The target is a DUF6483 family protein from Thermocaproicibacter melissae: MFYENDWVMRQINMLVQFAARVIFHKDTVEYDIEDESNLTDTDDLYLKIQKLLQEGKICEAEDLLFENRSDTEAYLTLALDFYQKLSKMSDEELEQHNFSRQEIYDGLKEVLFRFKGMPELPVEL

The starting binder is a nanobody of 113 residues: DVQLQASGGGSVQAGGSLRLSCVASQNIFRFVRMGWYRQVPGSQRERVALILGDNKYYAGSVEGRFTISRDNAKNSIYLQMNNLKPEDSAVYYCRASDDNDYWGQGTQVTVSS

Predicted structure:
């Protein structure tokens, strides 16, 4: 049981690190709004997602993330930031909001598989 | 554009079963993310079941009672609902997403005591 959860966490961390290094040449990524006087579409999406997460609406936040999918690096940064924040939640907190650690892994794989600048992933979808 | 047509709703006594169907106007192979949602008046829409790739996820309130499935040959997704309870009464919507987001028109499920 928790052995399977440890494996899922290792896969999540591996995928985030892979994308961060391959696409951004960094050890970590975090979404940040660069110009608050000129918000981009991705900035607006980020703000909506943060509000949903503050309200505990994890499934709705993930739905919104995929509804607004883009091939931009800004979107990928937002998606990585999103799944990293979820991965830091406990299993109990995720379950309370009808989510799971396995869904974090599957969602992250989907984002990376669909990103057009991504080289071959070390995992299968 | 893809059109989704939901059907199979109706009225049933508690403990009964219903099978919802959602037929797409085009090939569903392109959708990796498909699901069923439900909404009661005055509440936000709740995700009930999700297919993501080959994996299936359920809301805790329906796990063990509901089964989502996909039939690519019929361009359809289904929700088998067993052991229905009055609190399962809602309008049920199917959803499929890719680069675009598509929703069915909804089908009413009413479970009486």
């Amino acid at each position: 049981m928790f052995y399977e959860n440890d494996w899922v966490m290792r896969q999540i961390n591996m995928l985030v690190q892979f994308a961060a290094r391959v696409i951004f040449h960094k050890d970590t990524v975090e979404y940040d709004i660069e110009d608050e006087s000129n918000l981009t579409d991705t900035d607006d999406l980020y703000l909506k997602i943060q509000k949903l997460l503050q309200e505990g609406k994890i499934c709705e936040a993930e739905d919104l993330l995929f509804e607004n999918r883009s091939d931009t690096e800004a979107y990928l940064t937002l998606a990585l930031d999103f799944y990293q924040k979820l991965s830091k939640m406990s299993d109990e907190e995720l379950e309370q909001h009808n989510f799971s650690r396995q869904e974090i892994y599957d969602g992250l794989k989907e984002v990376l598989f669909r990103f057009k600048g991504m080289p071959e992933l070390p995992v299968e979808l | 554009d893809v059109q989704l047509q939901a059907s199979g709703g109706g009225s049933v006594q508690a403990g009964g079963s219903l099978r919802l169907s959602c037929v797409a106007s085009q090939n569903i192979f392109r959708f990796v993310r498909m699901g069923w949602y439900r909404q009661v008046p005055g509440s936000q829409r709740e995700r009930v079941a999700l297919i993501l790739g080959d994996n299936k996820y359920y809301a805790g309130s329906v796990e063990g009672r509901f089964t989502i499935s996909r039939d690519n040959a019929k361009n359809s997704i289904y929700l088998q609902m067993n052991n229905l309870k009055p609190e399962d009464s809602a309008v049920y919507y199917c959803r499929a997403s890719d680069d675009n987001d598509y929703w069915g028109q909804g089908t009413q499920v009413t479970v009486s005591s």

The site is mostly helical and rich in acidic side chains. One stretch of the target carries Glu62, Asp63, Phe66 and Glu67, and another runs from Gln102 through Asp106 and Glu110 to Arg114, with a few loop residues alongside. The nanobody meets this surface with all three CDR loops and part of its framework. Numbering is sequential along each chain and follows no antibody scheme.

The structures and binding outcomes here are all predictions, with no experiment behind them. Each trial makes one replacement in the working design, the best binder up to that point.

The binder with Val32 to Ile, in CDR1, is predicted to bind more avidly than the starting design. Valine rests against the target's Glu110. Isoleucine keeps that contact and also reaches Leu125, so its extra carbon probably fills the space a little better. Ile32 enters the working design.

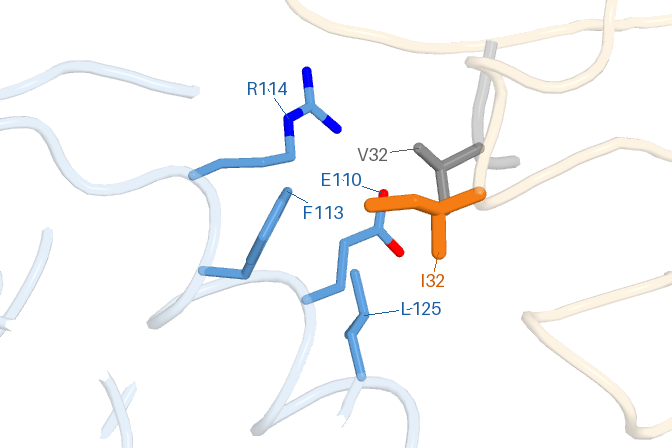
Val32 to Ile, with the old side chain in gray, the new one in orange, and target residues Glu110, Phe113, Arg114 and Leu125 in blue. Dashes in these pictures mark polar contacts in a single prediction; the text goes by what most predictions agree on, which may be fewer bonds.

For Arg33 to Ser, also in CDR1, the prediction is weakened binding. Arginine forms salt bridges with the target's Glu62 and Glu110 and lies against Phe66, whereas serine keeps only the Phe66 contact. The binder also shifts, rearranging its contacts around target Arg114. Losing a positive charge between two acids is the likely cost, and Arg33 stays.

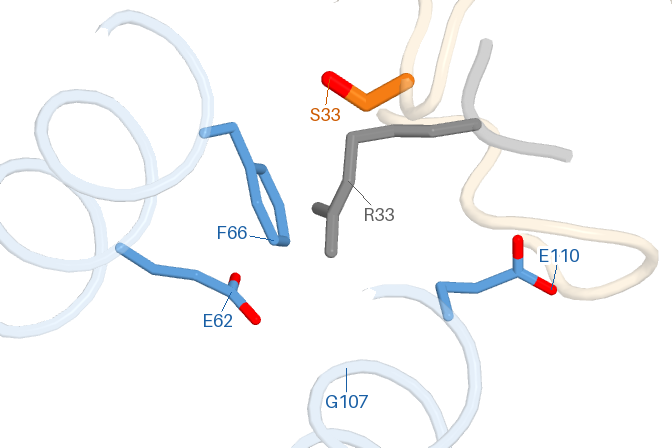
Arg33 to Ser, with target residues Glu62, Phe66, Gly107 and Glu110.

The bottom line on Gly53 to Phe, in CDR2, is a large improvement in predicted binding. Glycine has no lasting contact with the target, while the phenyl ring lies against Asp106, Lys109, Glu110 and Leu125, the last of which binder Ile32 gives up. Even charged side chains have nonpolar carbon stems, and covering these along with a leucine plausibly explains the gain. Phe53 is carried forward.

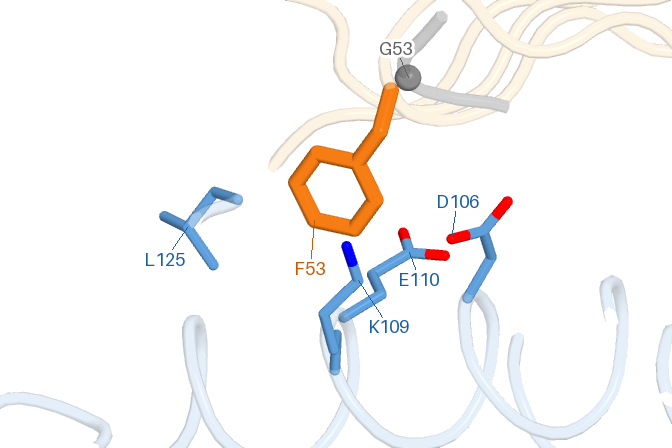
Gly53 to Phe, with target residues Asp106, Lys109, Glu110 and Leu125.

With Ile32 to Phe, the computed verdict is worse binding. In the working design, isoleucine now touches the target's Glu110, Phe113 and Arg114, and phenylalanine touches the same residues. The contacts do not explain the loss, though the rigid ring may fit less comfortably. Ile32 remains.

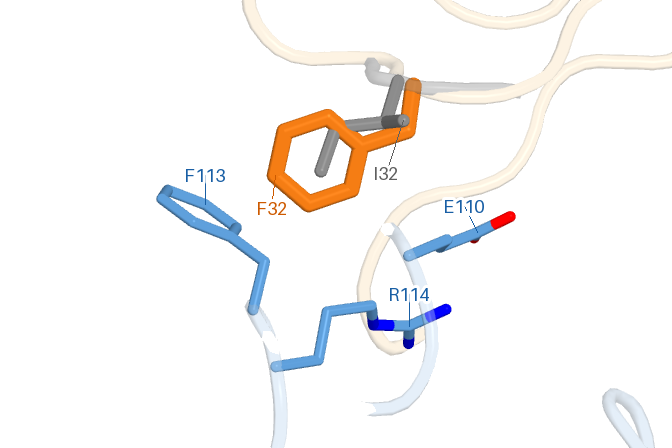
Ile32 to Phe, beside target residues Glu110, Phe113 and Arg114.

The binder with Leu50 to Ile, in CDR2, is expected to bind about as avidly as the working design. Either side chain only grazes the target's Glu103, so moving the branch point changes little at the interface. Leu50 is kept.

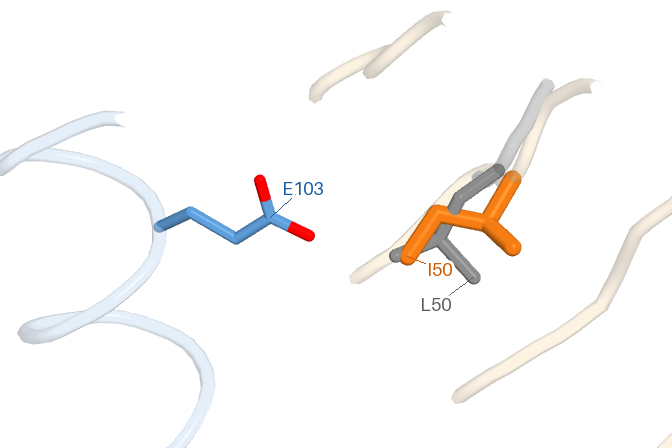
Leu50 to Ile, near target residue Glu103.

For Phe53 to Tyr, the call is weaker predicted binding. Tyrosine still lies against the target's Asp106, Lys109 and Glu110, and it adds a hydrogen bond to the Glu110 backbone, but the contact with Leu125 goes. The new bond apparently fails to repay the lost nonpolar packing, and Phe53 stays.

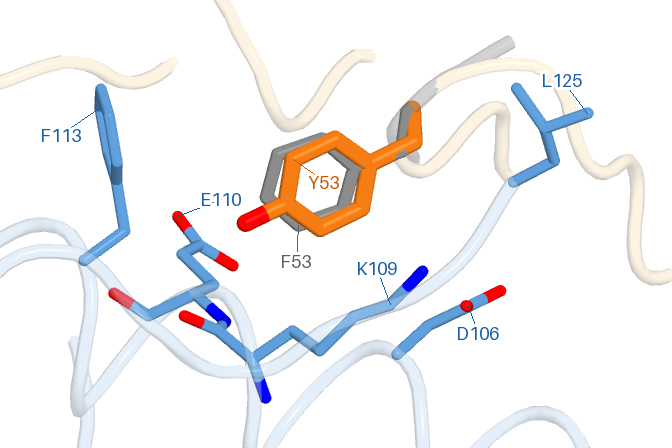
Phe53 to Tyr, with target residues Asp106, Lys109, Glu110, Phe113 and Leu125.

The upshot of Phe29 to Asn, in CDR1, is that predicted binding is essentially unaffected. Neither residue holds a contact with the target, which probably explains why so large a change in chemistry matters so little. The working design keeps Phe29.

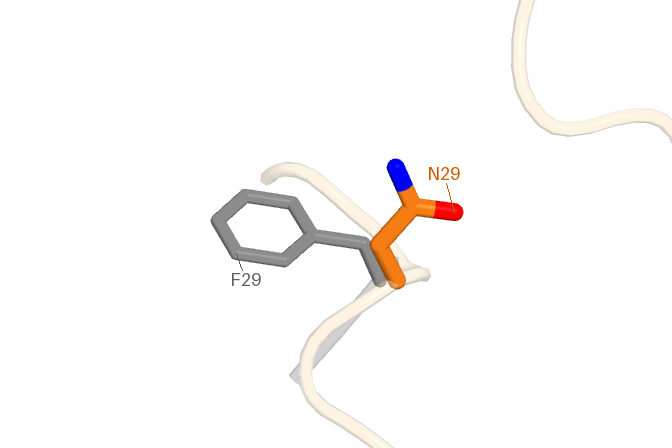
Phe29 to Asn, with no target residue close enough to be drawn.

The computed verdict on Ser97 to Tyr, in CDR3, is improved binding. Serine makes no stable contact, but tyrosine reaches the target's Phe66 and Arg114 and forms a hydrogen bond to the Phe66 backbone. Elsewhere, binder Asp99 settles against target Arg69 and loses its salt bridge to Arg114, while binder Arg47 loses its bridge to Glu62. The new packing and hydrogen bond seem to outweigh these losses, and Tyr97 joins the working design.

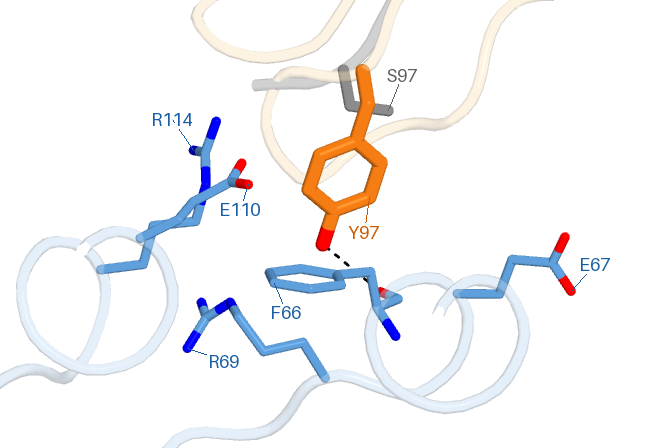
Ser97 to Tyr, with target residues Phe66, Glu67, Arg69, Glu110 and Arg114.

The binder with Phe53 to Arg is predicted to bind far less avidly than the working design. Arginine forms a salt bridge with the target's Glu110 and still touches Leu125, but it gives up the ring's packing against Asp106 and Lys109. Among other rearrangements, binder Arg33 trades its bridge to Glu110 for one to Asp63. The added charge may simply compete for an acid that already has a partner, at the expense of a well-fitted ring. Phe53 is retained.

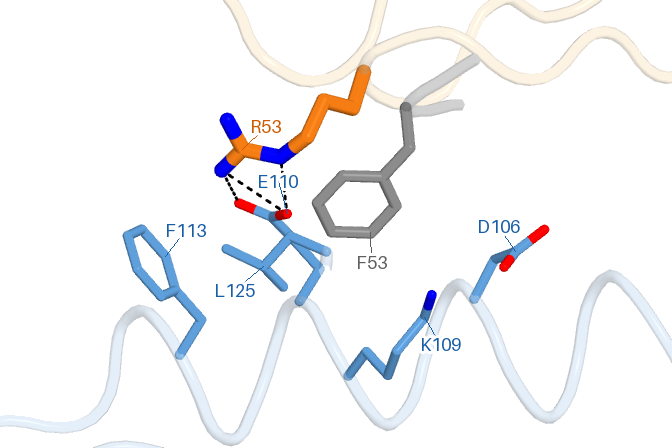
Phe53 to Arg, with target residues Asp106, Lys109, Glu110, Phe113 and Leu125.

For Tyr57 to Trp, in CDR2, the prediction is greatly weakened binding. Both rings rest on the target's Gln102 and Glu103, but only tyrosine makes a hydrogen bond to Asp106. Losing that bond while accommodating a larger ring is the likely problem, and new salt bridges from binder Arg47 and Asp99 do not compensate. Tyr57 stays.

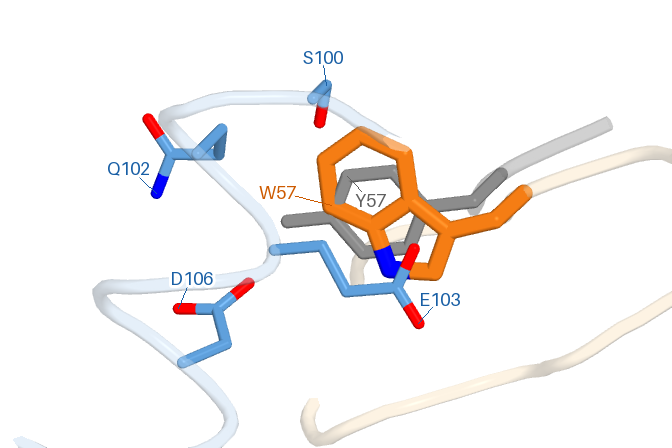
Tyr57 to Trp, with target residues Ser100, Gln102, Glu103 and Asp106.

The bottom line on Leu52 to His, in CDR2, is little change in predicted binding. Histidine preserves leucine's contact with the target's Asp106 and adds a hydrogen bond to Glu110, which binder Tyr97 now touches too. The cost of taking polar groups out of water may cancel the benefit. Leu52 remains.

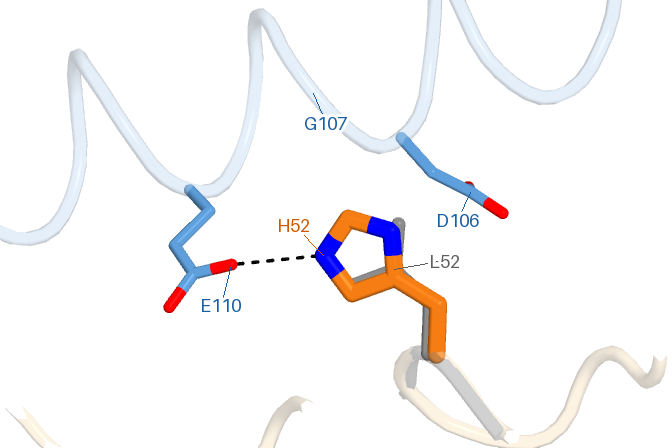
Leu52 to His, beside target residues Asp106, Gly107 and Glu110.

With Asp99 to Glu, in CDR3, the verdict is that modelled binding holds steady. Both acids lie against the target's Arg69 and form a salt bridge with it. The longer glutamate also reaches Arg114, to no evident advantage, so Asp99 is kept.

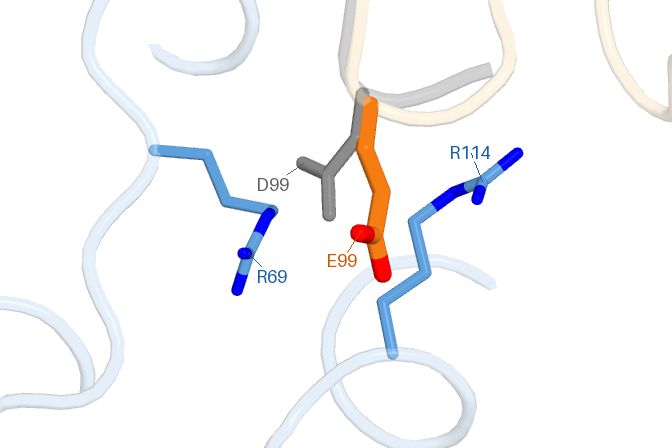
Asp99 to Glu, with target residues Arg69 and Arg114.

The binder with Ala59 to Asn, in CDR2, is expected to bind about as well as the working design. Alanine only brushes the target's Asn98, and asparagine does no more despite its polar amide. Ala59 stays.

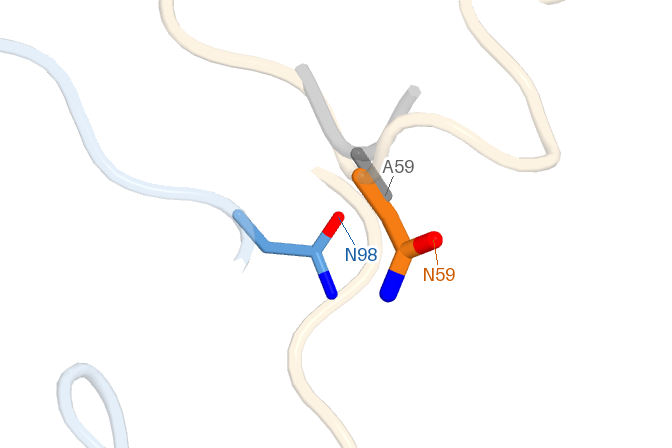
Ala59 to Asn, near target residue Asn98.

For Asp99 to Asn, the call is roughly unchanged predicted binding. The salt bridge and packing with the target's Arg69 give way to a hydrogen bond. Meanwhile, binder Arg47 regains its bridge to Glu62, and binder Tyr97 adds a backbone hydrogen bond to Arg114. Either the charge at position 99 matters little or these gains offset its removal. The working design retains Asp99.

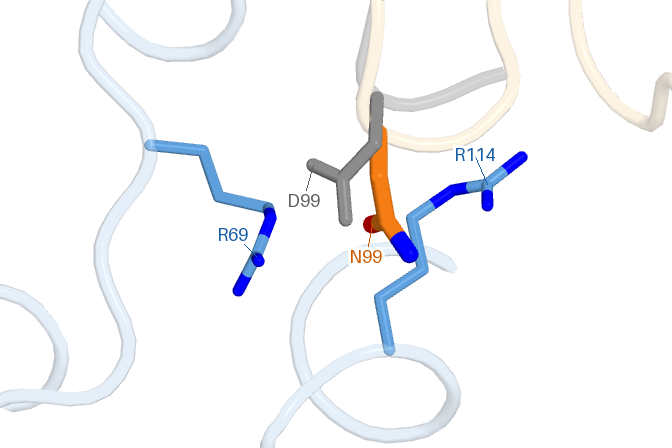
Asp99 to Asn, with target residues Arg69 and Arg114.

The upshot of Tyr57 to Asn is poorer predicted binding. Asparagine still touches the target's Glu103 and finds a hydrogen bond to Ser100, but it loses both the packing against Gln102 and the bond to Asp106. Binder Arg47 gains salt bridges to Glu62 and Asp63 without making up the difference. Tryptophan also lacks the Asp106 bond, which suggests that tyrosine's reach and hydroxyl suit this spot. Tyr57 is kept.

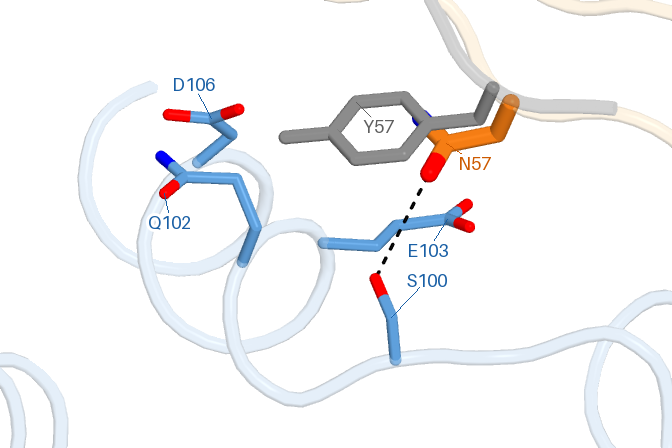
Tyr57 to Asn, with target residues Ser100, Gln102, Glu103 and Asp106.

The computed verdict on Leu52 to Tyr is worse binding. Leucine touches only the target's Asp106, while tyrosine extends to Gly107 and Glu110 and forms hydrogen bonds with Glu110 and the Asp106 backbone. Binder Tyr97 and Asp99 also gain contacts, although framework Tyr37 loses its packing against target Asp63. These mostly richer contacts do not explain the result, but the larger ring may strain the fit. Leu52 stays.

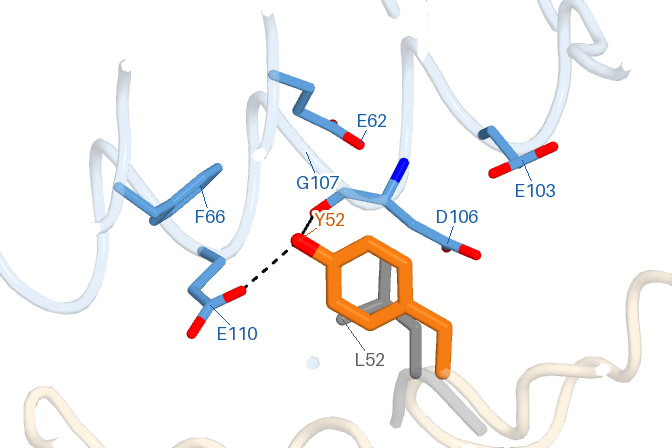
Leu52 to Tyr, with target residues Glu62, Phe66, Glu103, Asp106, Gly107 and Glu110.

The best design of the series combines Val32 to Ile, Gly53 to Phe and Ser97 to Tyr. Its interface is modelled with confidence, and it is predicted to bind far better than the starting design.

Its sequence is: DVQLQASGGGSVQAGGSLRLSCVASQNIFRFIRMGWYRQVPGSQRERVALILFDNKYYAGSVEGRFTISRDNAKNSIYLQMNNLKPEDSAVYYCRAYDDNDYWGQGTQVTVSS

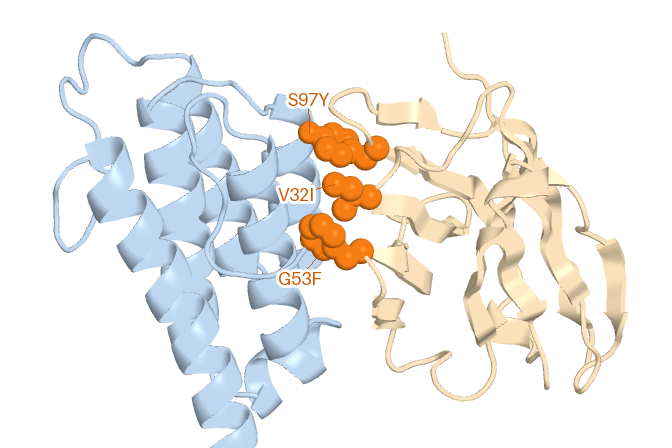
The whole final complex, with the target in pale blue, the binder in pale orange, and the side chains that differ from the start as orange spheres.

Acidic as this target is, the predictions favor a binder that adds well-fitted rings to its salt bridges. Position 53 does best with phenylalanine, which spans the target's Asp106, Lys109, Glu110 and Leu125. Positions 57 and 97 favor tyrosines that both pack and form a hydrogen bond, the first to target Asp106 and the second to the Phe66 backbone. Isoleucine is the best of the residues tried at 32, and arginine at 33 pairs with the target's Glu62 and Glu110. Binder Tyr37, Arg47, Asn55 and Arg95 also engage the target's acids, though no trial tests them.

The predictions argue against trading Phe53 for a more polar or charged residue, giving up Tyr57's hydrogen bond, shrinking Arg33 to serine, or placing phenylalanine at 32 or tyrosine at 52. Position 52 accepts leucine or histidine, and positions 29, 50, 59 and 99 tolerate the replacements tried without gaining from them. An extra hydrogen bond or salt bridge does not by itself improve predicted binding here, and it looks a poor trade when it costs good packing.